# Mutations at the interface of an antibody Fv with a DsrH-like protein

The target is the DsrH-like protein of Acinetobacter proteolyticus.

Target sequence: MEQTTLFLVQSAADQAWSDLVKMAQSDDCIVLIGDAAIKVTRSITAAYSNIYCLNNEHSLIVEELRAEILAIDYAQLADLSLKFKRCISLK

Starting Fv: VH: QVQLVQSGAEVKKPGASVKVSCKAFGYTFTKYVIHWVRQAPGQGLEWVGWISPGSGGTKYAQKFQGRVTMTRDTSISTAYMELSRLRSDDTAVYYCARLAQPGGSYFLDVWGQGTMVTVSS VL: DIQMTQSPSSVSASVGDRVTIACRASQDILINLNWYQQRPGKAPQLLIYAASNLQSGVPSRFSGSGSGTDFTLTINSLQPEDFATYYCQQSFNRKLTFGGGTKLEIK

Predicted starting complex, target first:
């Protein structure tokens, strides 16, 4: 099936990352929001192909990983949310 | 002014390795991901992988996993692609290209001139 | 992985003609689709990004449209310099994939 799961990671808590790793497949879509964008590590960017953050938060990503994460605006986020069968928020 | 300059053509035998270089000019090398794309004679474009010069992080197409290694030397603004255990169907022009991301859009805006790699017995 | 299917694989056309090239993605990529032009013996050059935006210096006879899975490149009033191969490429993720190409030949 072409449409996979959209994960909104809104927290940097260990449980949020653990839940993400347990639930997400490598081709699932992941949007990092707030503290998640600040705290994202290479283990996440290496594991998943489709990682985004909000455009206004892209500069919060640690510099060495910043080019690896794609920025989207709120309109693009809304479009993503409407096009996936499952949308899961990890808080 | 912004450009990518690649190393010269290579002729290799099956089983050998080749290392192609891609030197960046006119921009901050560590701010842009470098993609490698190849094109066999008369064929289309095939993605090989990318390297992030800032982090050193890489991602390879599954087809090349285990045979390709991408590296960089930030002191000379140069990316490298090494392909090992060469076969005749690896004969292609190998391009490096920079991924631009203005305003949330992503595209390969600057391409190297290409490096012809010929693998023949 | 996201597969990109281009059609036709080649087209013969005359100067002044209107040509349409199609690209289909195996999954929804929103507007994350780019078009490249490649002249013989040269590296590809960006033509259109984000489905419909012309790169600086690209003539207005080129246009792109589409979203989701179906995309189109249109060339109005073909010029001699437009005879080249055209590739679509998804940029939804970092595992870039290209369409098979469309060779545009003079009739």
């Amino acid at each position: 099936m072409e449409q996979t799961t959209l994960f909104l990671v809104q927290s940097a808590a260990d449980q949020a990352w653990s839940d993400l790793v347990k639930m997400a497949q490598s081709d699932d879509c992941i949007v990092l929001i707030g503290d998640a964008a600040i705290k994202v590590t290479r283990s996440i960017t290496a594991a998943y192909s489709n990682i985004y953050c909000l455009n206004n938060e892209h500069s919060l990503i640690v510099e060495e990983l910043r080019a690896e994460i794609l920025a989207i605006d709120y309109a693009q986020l809304a479009d993503l949310s409407l096009k996936f069968k499952r949308c899961i928020s990890l808080k | 002014q912004v450009q990518l300059v690649q190393s010269g053509a290579e002729v290799k035998k099956p089983g050998a390795s080749v290392k192609v270089s891609c030197k960046a000019f006119g921009y901050t090398f560590t701010k842009y991901v470098i993609h490698w794309v190849r094109q066999a004679p008369g064929q289309g474009l095939e993605w090989v992988g990318w390297i992030s010069p800032g982090s050193g992080g890489t991602k390879y197409a599954q087809k090349f996993q285990g045979r390709v290694t991408m590296t960089r030397d930030t002191s000379i603004s140069t990316a490298y692609m090494e392909l090992s255990r060469l076969r005749s169907d690896d004969t292609a022009v190998y391009y490096c290209a920079r991924l631009a991301q203005p305003g949330g859009s992503y595209f390969l805006d600057v391409w190297g001139q290409g490096t012809m790699v010929t693998v023949s017995s | 992985d996201i597969q990109m299917t281009q059609s036709p694989s080649s087209v013969s056309a005359s100067v002044g003609d209107r040509v349409t090239i199609a690209c289909r993605a195996s999954q929804d990529i929103l507007i994350n689709l780019n078009w490249y032009q490649q002249r013989p013996g040269k590296a590809p050059q960006l033509l259109i990004y984000a489905a419909s935006n012309l790169q600086s210096g690209v003539p207005s006879r080129f246009s792109g449209s589409g979203s989701g899975t179906d995309f189109t490149l249109t060339i109005n009033s073909l010029q001699p310099e437009d005879f080249a191969t055209y590739y679509c490429q998804q940029s939804f993720n970092r595992k870039l994939t290209f369409g098979g190409g469309t060779k545009l030949e003079i009739k």

All structures and effects on binding described here are computed predictions, not measurements.

## The heavy chain at the Glu64–Glu68 helix of the target

Heavy-chain Ser55→Gln (numbering is sequential along each chain) is predicted to be deleterious, and the starting design remains the running best. In CDR-H2, Ser55 lies against target Glu64 and forms hydrogen bonds to target Glu68 through its hydroxyl and to target Arg42 through its backbone. The glutamine variant yields no reliable model of the complex, so its contacts are unknown. A longer side chain may be unable to place its polar group where the short serine does.

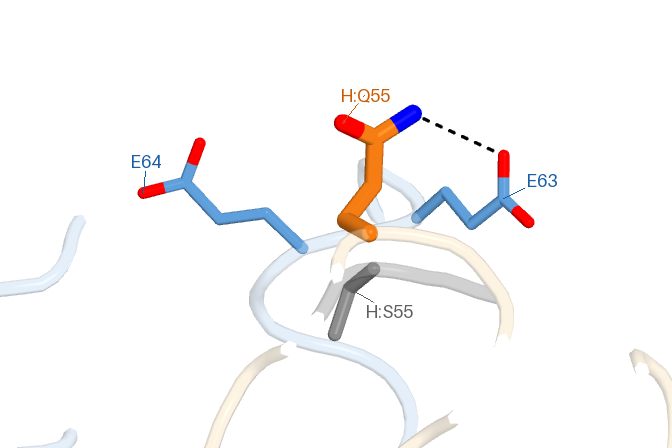
Heavy-chain Ser55→Gln near target Glu63 and Glu64, with the old binder laid onto the new pose, the old side chain in gray, the new one in orange and target residues in blue. Dashes in these pictures mark polar contacts in a single prediction; the description keeps to bonds found in a majority of the models.

With heavy-chain Gly54→Arg, predicted affinity falls, and the mutation is dropped. Gly54 only grazes target Glu64. An arginine might be expected to pair with that carboxylate, but the variant cannot be placed on the target with confidence. One interpretation is that this turn of CDR-H2 needs the small size or backbone freedom of glycine more than a complementary charge.

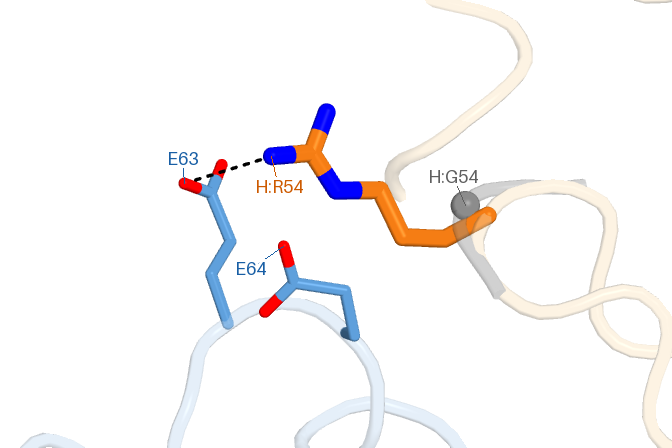
Heavy-chain Gly54→Arg, with target Glu63 and Glu64.

The variant combining heavy-chain Lys31→Ser and Val33→Leu is superior by the score and becomes the running best. Both CDR-H1 positions face target Ala67: residue 31 makes marginal contact before and after, while residue 33 rests against it as either valine or leucine. Leucine may fit this small nonpolar patch more closely, or the loop may benefit from losing a long, charged side chain. The contacts do not distinguish these possibilities, and neither mutation can be credited alone.

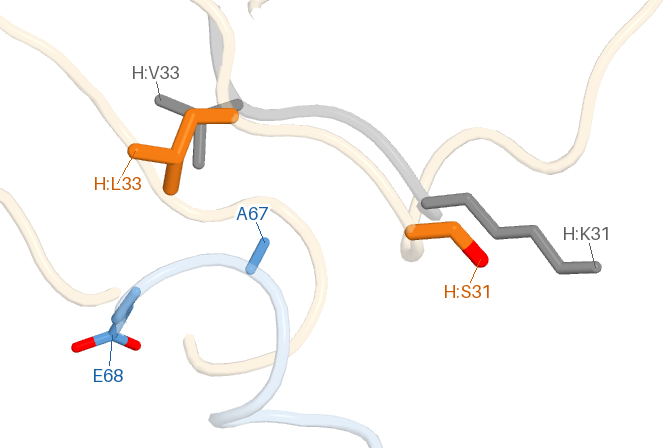
Heavy-chain Val33→Leu and Lys31→Ser, with target Ala67 and Glu68.

On this background, heavy-chain Ser55→Gln together with heavy-chain Tyr106→Trp is predicted to destabilize the complex, and neither is kept. In the running best, Ser55 holds its earlier contacts and also forms a main-chain hydrogen bond with the backbone of target Glu64. Tyr106, in CDR-H3, lies against target Leu70 and hydrogen-bonds to the backbone of target Ala71. The variant's binding mode is uncertain. Tryptophan is bulkier and lacks the tyrosine hydroxyl, but Gln55 is already unfavorable alone, so the effect of Trp106 is unresolved.

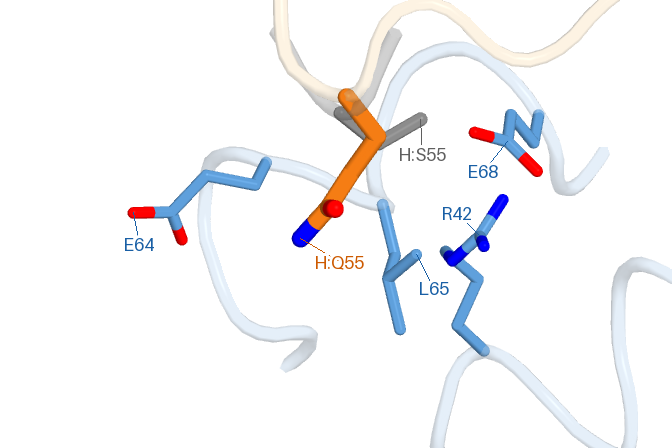
Heavy-chain Ser55→Gln, with target Arg42, Glu64, Leu65 and Glu68.

## CDR-H3 and its neighboring loops

Heavy-chain Gly103→Asp is predicted to be neutral, leaving the running best unchanged. Either residue at this CDR-H3 position only brushes target Asn55, so the carboxylate appears to find no useful partner. Elsewhere, light-chain Phe92 gains packing against target Lys83. Packing is lost between heavy-chain Ser55 and target Glu64, light-chain Asp28 and target Lys83, and light-chain Leu30 and target Leu80.

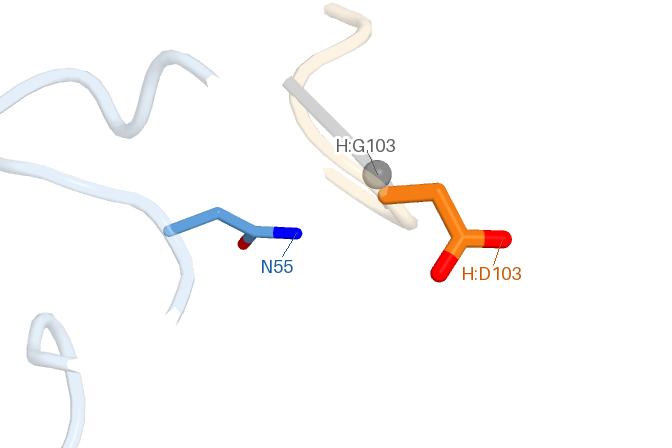
Heavy-chain Gly103→Asp, with target Asn55.

When the reversion heavy-chain Leu33→Val is paired with light-chain Ile31→Thr, predicted affinity is essentially unchanged, and the pair is not adopted. Valine still contacts target Ala67, and light-chain residue 31, in CDR-L1, has no persistent target contact in either form. Heavy-chain Gln101 gains a hydrogen bond to the backbone of target Ala67, while light-chain Leu30 and Phe92 lose packing against target Leu80 and Cys29, respectively. Heavy-chain position 33 thus appears to accept either aliphatic residue, although the two mutations could offset each other.

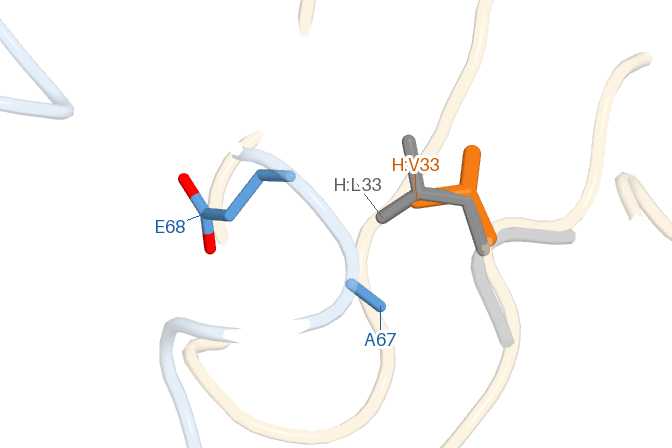
Heavy-chain Leu33→Val, with target Ala67 and Glu68.

Heavy-chain Gln101→Phe is predicted to be strongly deleterious and is discarded. The glutamine makes only glancing contact with target His58, Ala67 and Ile69, yet its replacement leaves no dependable bound structure. Those light contacts do not account for so large an effect. Because the amide can reach the target backbone, as in the preceding variant, a rigid ring may crowd polar groups to which it cannot hydrogen-bond.

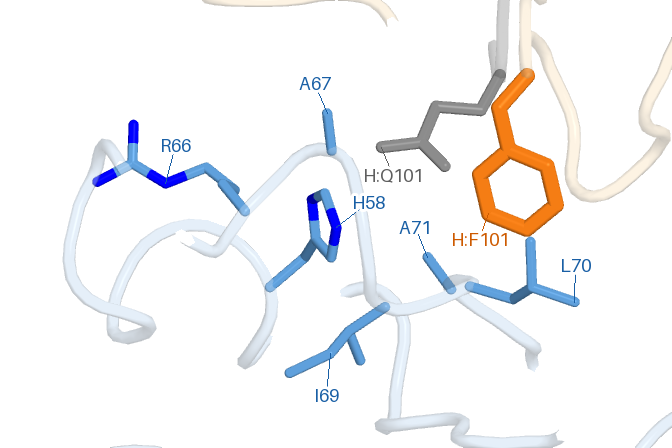
Heavy-chain Gln101→Phe, with target His58, Arg66, Ala67, Ile69, Leu70 and Ala71.

## CDR-L3 and the heavy chain around target Asn50 and Glu68

Combining heavy-chain Ser52→Lys with light-chain Arg94→Asn gives a variant that is far inferior by the score and is not retained. The two original residues converge on target Glu68. Ser52 contacts and hydrogen-bonds to it, while Arg94 lies along target Glu68 and Leu70 and donates hydrogen bonds to the backbones of target Tyr48 and Glu68. No trustworthy pose emerges for the variant. Asparagine is probably too short to replace the arginine, and lysine may be too long for the serine site despite its favorable charge, but their effects cannot be separated.

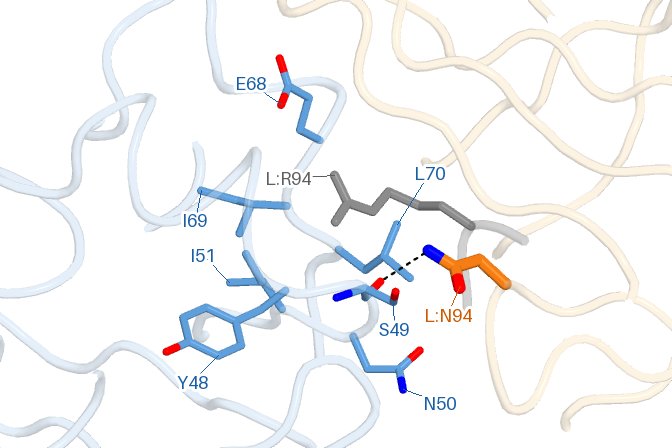
Light-chain Arg94→Asn, with target Tyr48 through Ile51 and Glu68 through Leu70.

With heavy-chain Leu33→Pro and light-chain Arg94→Asn, predicted affinity decreases sharply, and the running best stands. This variant replaces both the leucine that rests on target Ala67 and the arginine that bridges two target segments, and its position on the target is again poorly defined. The shared mutation points to Arg94 as important, without isolating it. Proline removes a backbone NH and restricts the main chain, so it could also distort CDR-H1.

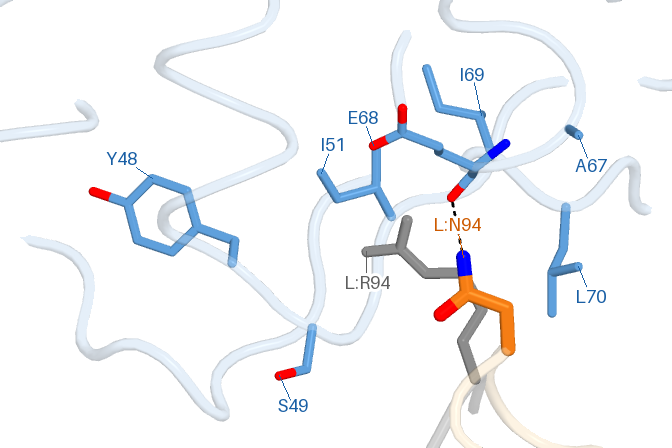
Light-chain Arg94→Asn, with target Tyr48, Ser49, Ile51 and Ala67 through Leu70.

Light-chain Asn93→Ser is predicted to stabilize the complex and is carried forward. The asparagine packs against and hydrogen-bonds to target Asn50, whereas serine only skims target Ser49 and Asn50. The adjacent light-chain Phe92 gains contact with target Lys83, but hydrogen bonds from heavy-chain Ser55 to target Arg42 and from heavy-chain Tyr106 to target Ala71 disappear. These changes do not readily explain the gain, although a smaller residue may let CDR-L3 settle more comfortably.

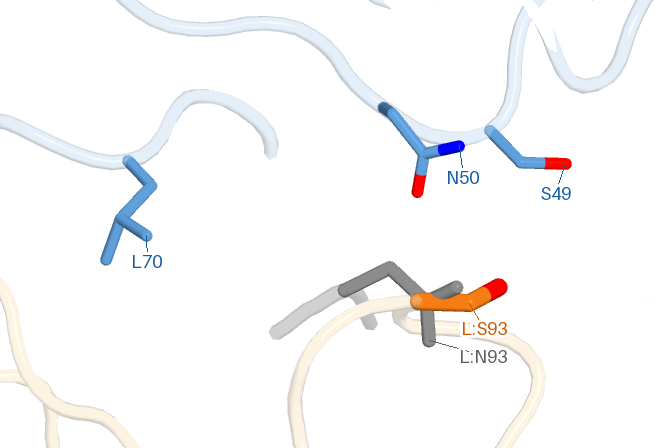
Light-chain Asn93→Ser, with target Ser49, Asn50 and Leu70.

## CDR-H3 and CDR-L3 along the target strands and Gln76–Lys83 helix

With heavy-chain Leu99→Ala and Gly103→Asp, predicted affinity rises, and both mutations enter the running best. Residue 99 has no lasting target contact before or after. Gly103 only approaches target Gln76, whereas Asp103 hydrogen-bonds to it through the main chain, and heavy-chain Gly104 loses its own bond to that residue. Heavy-chain Gln101 gains a bond to the backbone of target Ile69, heavy-chain Ser55 recovers its bond to target Arg42, and heavy-chain Leu33 loses contact with target Glu68. Since Asp103 alone is neutral on an earlier background, the benefit may reflect reshaping of CDR-H3 by Ala99 or by the combination.

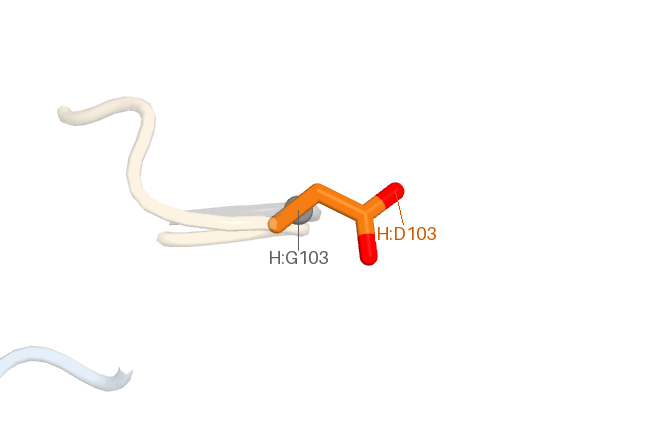
Heavy-chain Gly103→Asp, with no target residue close enough to be drawn.

Light-chain Phe92→Trp is predicted to destabilize the complex severely, so phenylalanine stays. Its ring sits in a largely nonpolar site formed by target Cys29, Leu80, Lys83 and Phe84, while its backbone hydrogen-bonds to target Tyr52. Tryptophan preserves all of these contacts except that with target Cys29, and the bond from heavy-chain Asp103 to target Gln76 is also lost. The larger indole plausibly seats less deeply and shifts the neighboring interface.

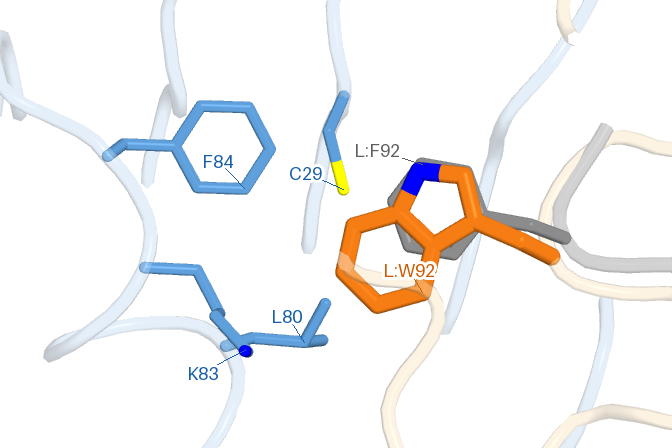
Light-chain Phe92→Trp, with target Cys29, Leu80, Lys83 and Phe84.

Heavy-chain Pro102→Arg is predicted to be beneficial and joins the running best. Neither residue contacts the target consistently, which suggests an indirect effect. Heavy-chain Gln101 gains a hydrogen bond to the backbone of target Ala71, and heavy-chain Leu33 regains packing against target Glu68. Light-chain Arg94 loses a bond to the backbone of target Ser49 and forms one from its own backbone to target Asn50. Removing the proline constraint may allow the adjacent glutamine to align better with the target strand.

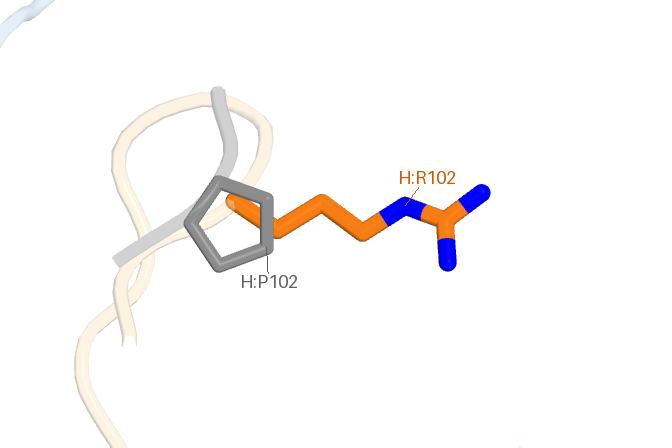
Heavy-chain Pro102→Arg, with no target residue near enough to be shown.

The light-chain Ser93→His variant is about equivalent by the score, and serine is retained. Histidine turns a marginal contact with target Asn50 into packing. Taken with the earlier replacement of asparagine, this suggests that closer contact with target Asn50 from this position brings little predicted benefit in itself.

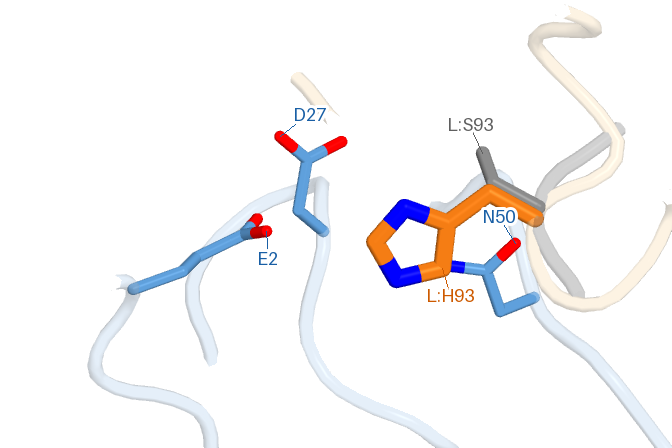
Light-chain Ser93→His, with target Glu2, Asp27 and Asn50.

With heavy-chain Gly104→Asp, predicted affinity decreases, and the mutation is rejected. Glycine lies loosely beside target Leu70, Ala71, Ile72 and Gln76. Aspartate packs against target Ile72 and Asp73 and hydrogen-bonds to the backbone of the latter, but this brings two carboxylates close together. The bond from heavy-chain Asp103 to target Gln76 is lost. Repulsion and loop displacement probably outweigh both the added contacts and the relief of a like-charge approach between light-chain Asp1 and target Asp27.

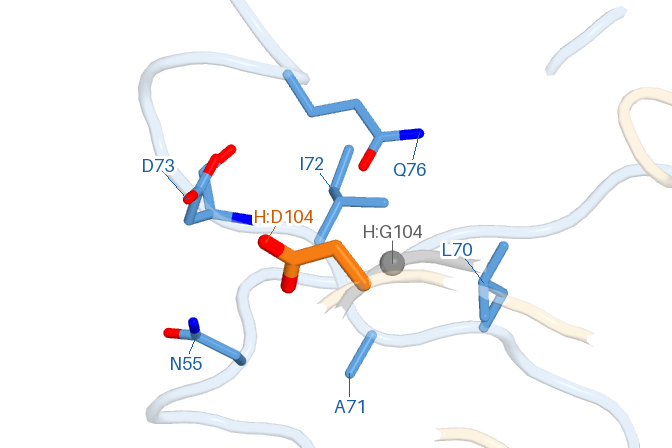
Heavy-chain Gly104→Asp, with target Asn55, Leu70 through Asp73 and Gln76.

## The whole interface

The best design overall carries heavy-chain Lys31→Ser, Val33→Leu, Leu99→Ala, Pro102→Arg and Gly103→Asp, together with light-chain Asn93→Ser. It is far superior to the starting design by the score, and its interface is modelled with confidence.

Final Fv: VH: QVQLVQSGAEVKKPGASVKVSCKAFGYTFTSYLIHWVRQAPGQGLEWVGWISPGSGGTKYAQKFQGRVTMTRDTSISTAYMELSRLRSDDTAVYYCARAAQRDGSYFLDVWGQGTMVTVSS VL: DIQMTQSPSSVSASVGDRVTIACRASQDILINLNWYQQRPGKAPQLLIYAASNLQSGVPSRFSGSGSGTDFTLTINSLQPEDFATYYCQQSFSRKLTFGGGTKLEIK

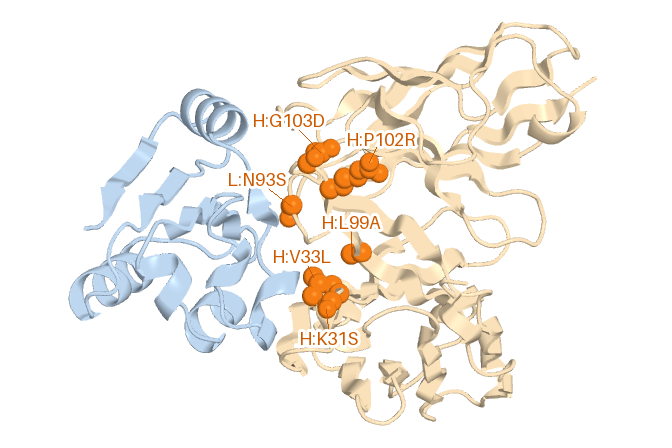
The whole final complex, with the target in pale blue, the binder in pale orange and side chains that differ from the start as orange spheres.

Against this target, the predictions favor phenylalanine at light-chain position 92, in the site lined by target Cys29, Leu80, Lys83 and Phe84, with light-chain Asp28 and Leu30 contacting the same target lysine. They also favor side chains that reach exposed target backbone. Heavy-chain Gln101 bonds to target Ile69 and Ala71, and light-chain Arg94 to target Ile51 and Glu68, although the arginine is tested only in paired mutations. Around target Ala67 and Glu68, the preferred arrangement has small hydroxyl-bearing residues at heavy-chain positions 52 and 55, leucine or valine at heavy-chain position 33, and the unvaried heavy-chain Trp50.

Predicted gains come mostly from variants altered at positions with little direct side-chain contact, such as serine at light-chain position 93 and a CDR-H3 containing Arg102 and the Ala99–Asp103 pair. The predictions disfavor arginine at heavy-chain position 54, glutamine at 55 and phenylalanine at 101, as well as tryptophan at light-chain position 92 and a negative charge at heavy-chain position 104 beside target Asp73. Overall, they favor preserving the size and chemistry of the main contact residues while adjusting the loops that present them.